# Reading a minibinder interface through its mutants

The target is a DUF2764 domain-containing protein.

Target sequence: MAENAYYTLLTSLPHIDSLFDSKITPISRLQLDRRLSMLNQEDKETLIKVEQLMHWSHLGDDVDEAALIKLAARLHAELPSQTLRDLVNWRLDMRTVMAALRRKMQGKQAPGDPQWSYGTRYAYIRRNWSNPTLGLQHAFPWIPQAIDCLNKQDYLILEKTLLEAVWRRLDDAGRQHSFDFEAVVIYVLRWNLVARWTTYDGEQALERFNELTDLALGEFVNQLPGA

Starting minibinder: MSERERARRAVERILREFQANNEKVLEGENLEEFAKEFGKRMREAAEEGGVSAKEFLELAIEEAEELSERYEGENEIFAKAFESLLEKLRKLR

Backbone model:
């Protein structure tokens, strides 16, 4: 790895002080992208792969679940940095845990074939399905609180808990990286978390979504009997 | 491609557009106009796909479930939002 390769890039970026105390991102995404132009082409391509893998909902267009898992496996294997491979693996296991917890709450049986999520802990989760915390609360200490939030339907607190877990994991990953490519990636991922948090209108986000869906389905229902 | 597969692709496209607009819905503007356009497009897709509105509704239920699952572990507010849409669709059965 090239230590200090991106000293100029990183010193040109404003410090991100905290996740939850920010009301706006410290720079716009456009301004951030302008600074990222200092990355060499290989590093730009790697950053894109990391961002895709960290955001499962936007990984791949119109592909079935099996194809999505294959895409994730390929992109993950292409990452040249052990720090980034470990971080992405942790993030995808986190997603798999949350998906498992929601399925357990719905009364679903242990996962079989075909596989519905990517991650190194998928088989372990399958084997430990009867355990309320999947046997993973040591590795993912947020699991008991996530279960409590799901039971109480406290989705804003659940989201905050998970964002905080990602923030702390990024902090841990960054402790051994100064002014290198990994430090740039970690900065971008922190920027993305702040951007996500600052878009929430707290309690009203779900209410506005429900209003939208009620209006949209009202229009759809008007056509159902005559469709 | 079969009639059912064509309808499924239409549902997927429409709900992903709904997903993209839902990410912007936090600003709270133009909800009525968006809802009218969404409902109109769902009706048109059912007619063009050659499936009944009831069959189209079942496909919409399947896709809404998939979207809710795509947000699990990434954005729990949106995962819940699509779960709520799914429950509303099931009530229309």

Every structure and binding outcome here is a computer prediction, and none is a measurement.

## 1. E23F

Does binding get worse or better with E23F, compared with the starting design, our first reference?

Prediction: Worse, most likely. E23, in the binder's first helix, hydrogen-bonds to target H58. A phenylalanine side chain cannot make that bond, which may explain the loss, but the mutant cannot be placed reliably on the target.

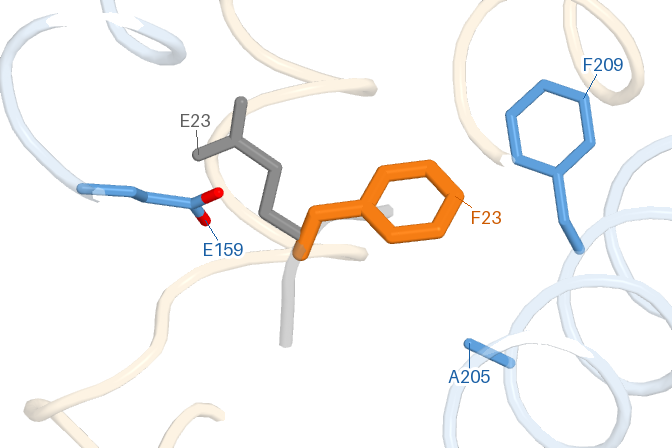
E23F near target E159, A205 and F209, with the old binder overlaid on the new pose, the old side chain gray, the new one orange and target residues blue. Each close-up shows one of several predicted models, with close polar atoms joined by dashes; the text goes by what most predictions agree on, which may be fewer bonds.

## 2. E74N

Does E74N cost us anything in binding?

Prediction: Yes, a great deal. From the loop between binder helices 3 and 4, E74 rests against target H55 and hydrogen-bonds to the W56 and S57 backbone and the S57 side chain. Asparagine is shorter and uncharged, so it probably cannot sustain this network, although the mutant's placement is too uncertain to tell.

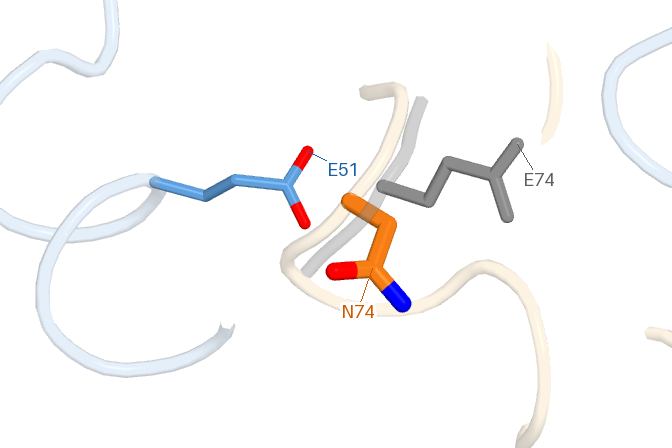
E74N near target E51, with the old binder overlaid on the new pose.

## 3. E23L and E74G

Do E23L and E74G together do anything to binding at all?

Prediction: Yes, they weaken it. Neither replacement has a side chain that can reproduce the glutamates' hydrogen bonds to target W56, S57 and H58. No dependable binding arrangement emerges, and the loss cannot be divided between the mutations.

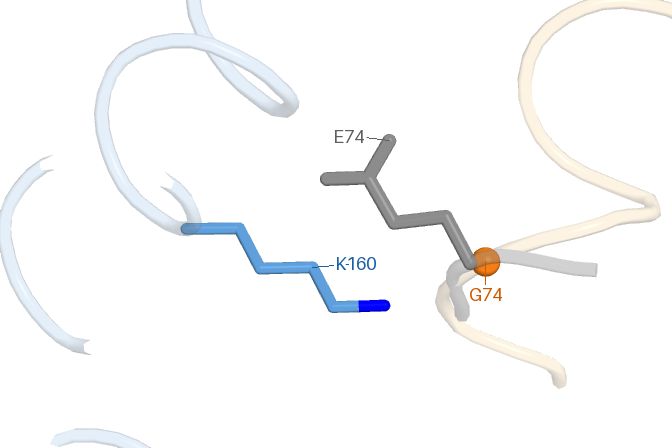
E74G near target K160, with the old binder overlaid on the new pose.

## 4. G39A

Would the G39A mutant bind any differently from the reference?

Prediction: Yes, more strongly. G39, in binder helix 2, only grazes target A216 and E219, whereas alanine settles against E219 and F220. The added methyl group plausibly fills a small gap, and alanine also favors a helix more than glycine does. Elsewhere, binder R16 gains a hydrogen bond to the target's S57 backbone. G39A joins the reference.

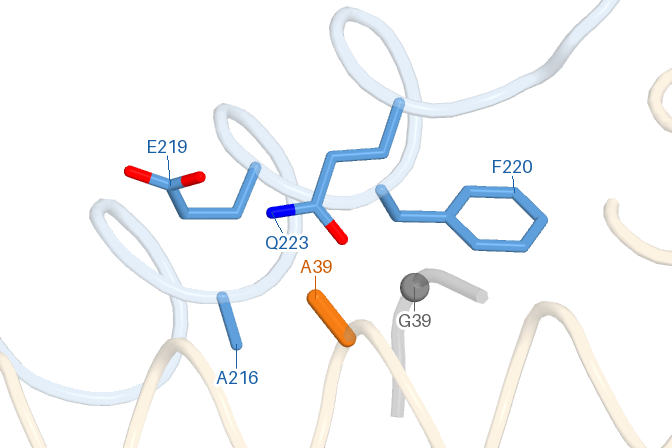
G39A beside target A216, E219, F220 and Q223.

## 5. E12W

Is E12W expected to strengthen or weaken binding?

Prediction: Neither; binding stays about the same. In the reference, E12 of binder helix 1 has no lasting target contact. Tryptophan lies against target D61 and D62 and hydrogen-bonds to D61, so new contacts need not bring an advantage. The reference keeps E12.

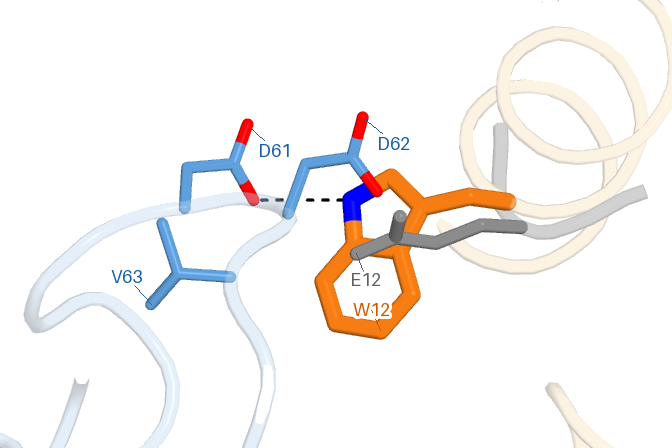
E12W beside target D61, D62 and V63.

## 6. F56W

Where does F56W land relative to the reference?

Prediction: Below it. Either ring, projecting from binder helix 3, meets target F220. The larger tryptophan may fit less comfortably, and binder E12 also ends up near the like-charged target D62, but the contacts give no clear cause.

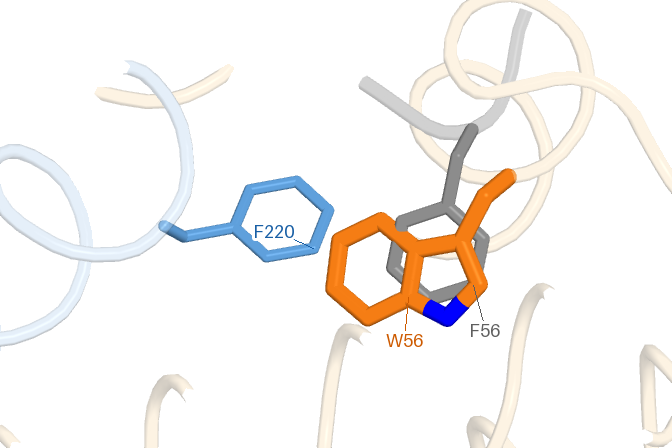
F56W beside target F220.

## 7. R16H

Does binding get worse or better with R16H?

Prediction: Worse, most likely. R16 reaches from binder helix 1 to hydrogen-bond with the target's S57 backbone. Histidine makes no stable contact, probably because it is too short to span that distance.

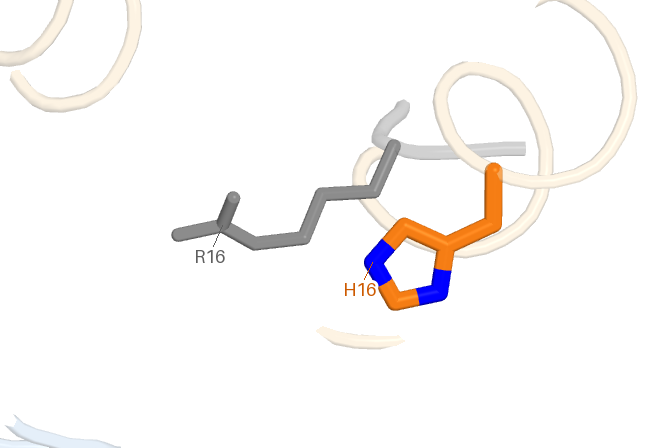
R16H, with the old binder overlaid on the new pose and no target residue near enough to draw.

## 8. F18L

Does F18L cost us anything in binding?

Prediction: No, it gains binding. F18, in binder helix 1, lies against target F209, L212, T213 and A216, while leucine has no persistent contact. The binder shifts, bringing its L31 onto target F209 and its E32 into a salt bridge with target R208. The smaller side chain may allow a better overall fit. F18L is carried forward with G39A.

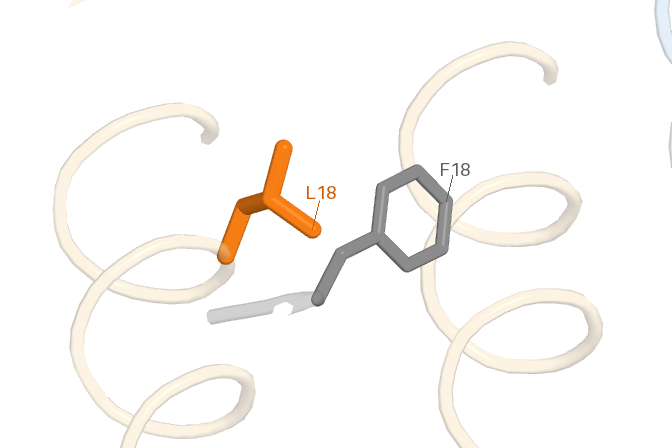
F18L, with the old binder overlaid on the new pose and no target residue near enough to draw.

## 9. E76H

Does E76H do anything to binding at all?

Prediction: Yes, it weakens it greatly. E76, in binder helix 4, forms a salt bridge with target R102 and leans on L158 and L162. Histidine instead contacts target Y155 and hydrogen-bonds to E159, and the binder moves. Those contacts appear to be a poor substitute for the charge pair.

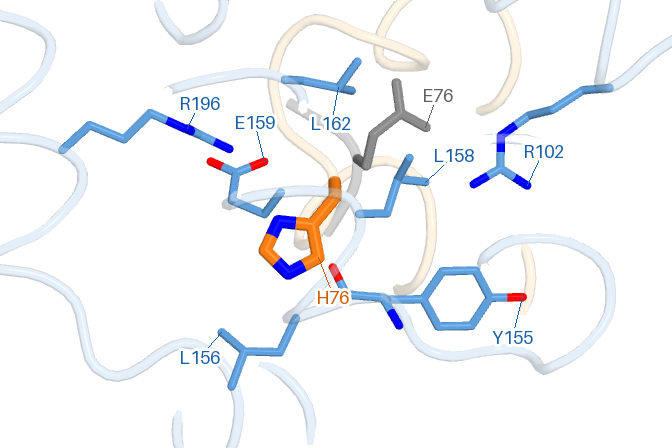
E76H among target residues including R102, Y155, L158, E159 and L162.

## 10. R43N

Would the R43N mutant bind any differently from the reference?

Prediction: Yes, more weakly. R43, in binder helix 2, forms a salt bridge with target E219. The short, neutral asparagine only brushes target F220 and Q223. The binder also shifts, separating its E32 from target R208, so lost charge pairing is a plausible cause.

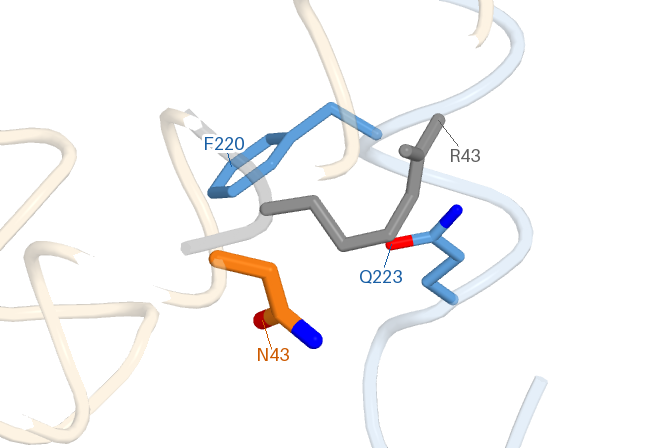
R43N near target F220 and Q223, with the old binder overlaid on the new pose.

## 11. A79K

Is A79K expected to strengthen or weaken binding?

Prediction: It should weaken it sharply. A79, in binder helix 4, sits just within reach of target R102. Lysine would bring bulk and positive charge beside that arginine, possibly disturbing its pairing with binder E76. This remains an inference, since the mutant has no trustworthy modelled position.

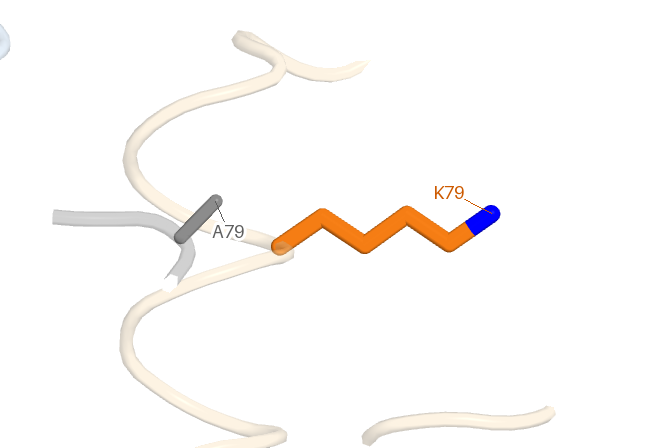
A79K, with the old binder overlaid on the new pose and no target residue near enough to draw.

## 12. K80R

Where does K80R land relative to the reference?

Prediction: Above it. At this position in binder helix 4, both side chains lie against target Y155 and L206. Arginine keeps the charge, and its flat end may suit the tyrosine ring better. Farther along the helix, binder S84 gains a hydrogen bond to target N210. K80R joins the reference.

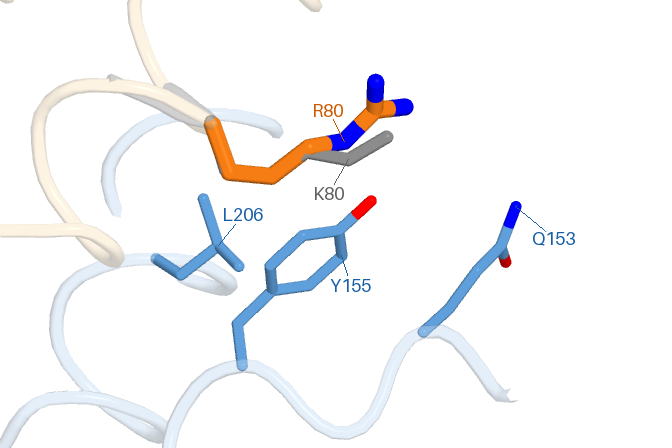
K80R beside target Q153, Y155 and L206.

## 13. E66I and F78R

Does binding get worse or better with E66I and F78R together?

Prediction: Better, most likely. E66, in binder helix 3, has no consistent target contact, whereas isoleucine makes a hydrophobic one with target V63. Position 78, in helix 4, has no lasting target contact before or after. The binder resettles, with its R16 hydrogen-bonding to target S57 and H58 and its L18 meeting target F209. Neither mutation is tested alone, so the gain belongs to the pair, and both join the reference.

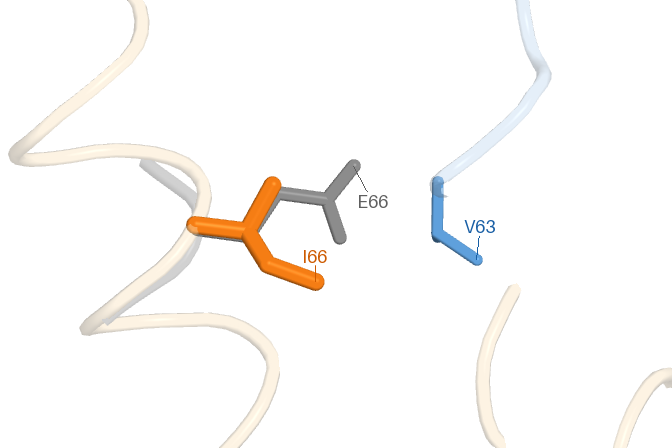
E66I beside target V63.

## 14. E74D and N75D

Do E74D and N75D together cost us anything in binding?

Prediction: Yes, some binding is lost. In the binder's loop, D74 retains the glutamate's contacts and adds a salt bridge with target R91. Binder N75 only skirts target E159, R196 and Y200; D75 engages R196 and Y200 but puts negative charge near E159. That repulsion, or the loss of binder R16's hydrogen bonds, may outweigh the gains. Neither mutation can be blamed alone.

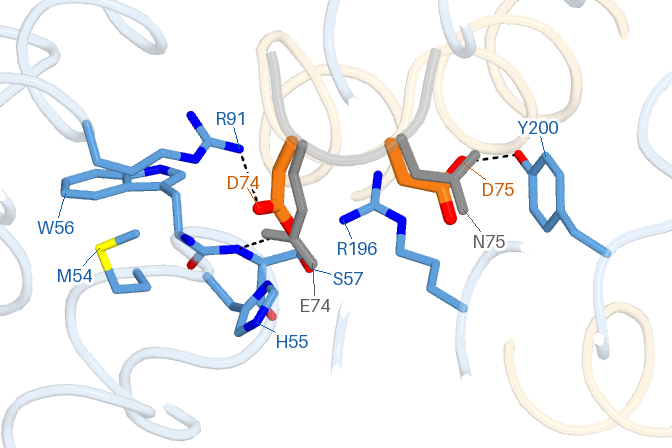
E74D and N75D among target residues including H55, W56, S57, R91, R196 and Y200.

## 15. N22I

Does N22I do anything to binding at all?

Prediction: Yes, it weakens it. N22, in binder helix 1, hydrogen-bonds to the target backbone at A205 and F209 while nestling against R208, F209 and L212. Isoleucine keeps only nonpolar contact with F209, suggesting that this spot needs a polar group despite its hydrophobic neighbors.

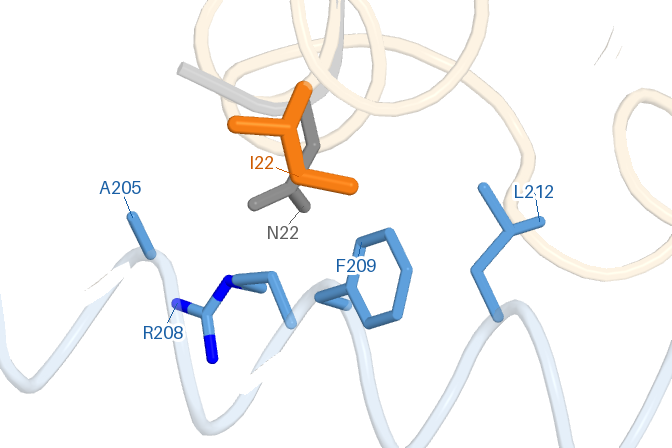
N22I beside target A205, R208, F209 and L212.

## 16. Q19F and R80F

Would a mutant with Q19F and R80F bind any differently from the reference?

Prediction: Yes, far more weakly. Binder position 19, in helix 1, still meets target F209, and position 80 still meets target Y155 and L206. Binder R16 loses its hydrogen bond to target H58, but the contacts hardly explain so large a drop, and either mutation could be responsible.

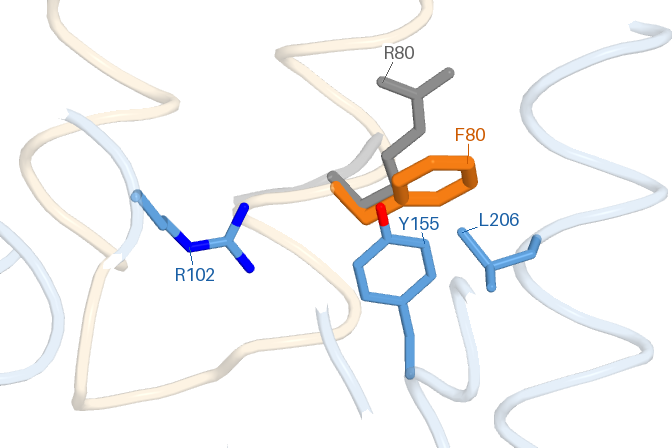
R80F beside target R102, Y155 and L206.

## The best design and what the target wants

Mutant 13 is the best overall. It carries F18L, G39A, E66I, F78R and K80R, and its predicted binding is far better than that of the starting design.

Final sequence: MSERERARRAVERILRELQANNEKVLEGENLEEFAKEFAKRMREAAEEGGVSAKEFLELAIEEAEILSERYEGENEIRARAFESLLEKLRKLR

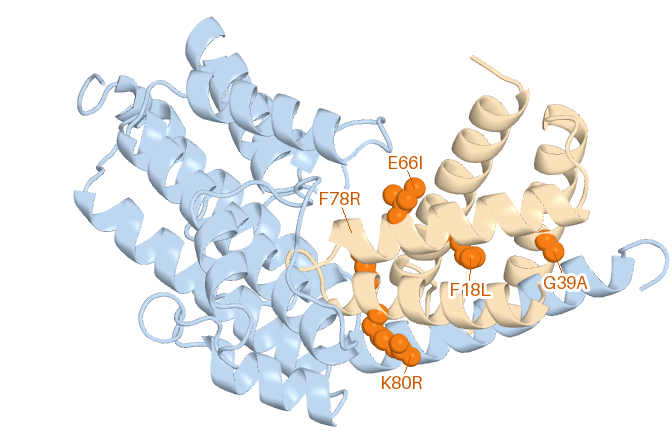
The whole final complex, with the target pale blue, the binder pale orange and side chains that differ from the start as orange spheres.

The predictions favor glutamate at binder positions 74 and 76, the first hydrogen-bonding around target W56 and S57 and the second pairing with target R102. They also favor keeping the binder's polar R16, N22, E23 and R43 over the shorter or more hydrophobic replacements tried.

Along the target helix from F209 to F220, the predictions favor nonpolar side chains of well-matched size: alanine over glycine at binder position 39, leucine over phenylalanine at 18, and phenylalanine over tryptophan at 56. Arginine is preferred at binder position 80, against target Y155 and L206. Binder I66, facing target V63, is supported only in combination with R78.

The largest predicted losses warn against asparagine at binder position 74, histidine at 76, lysine at 79 beside target R102, and paired phenylalanines at 19 and 80. Overall, the predictions favor modest adjustments to packing that leave the polar anchors intact.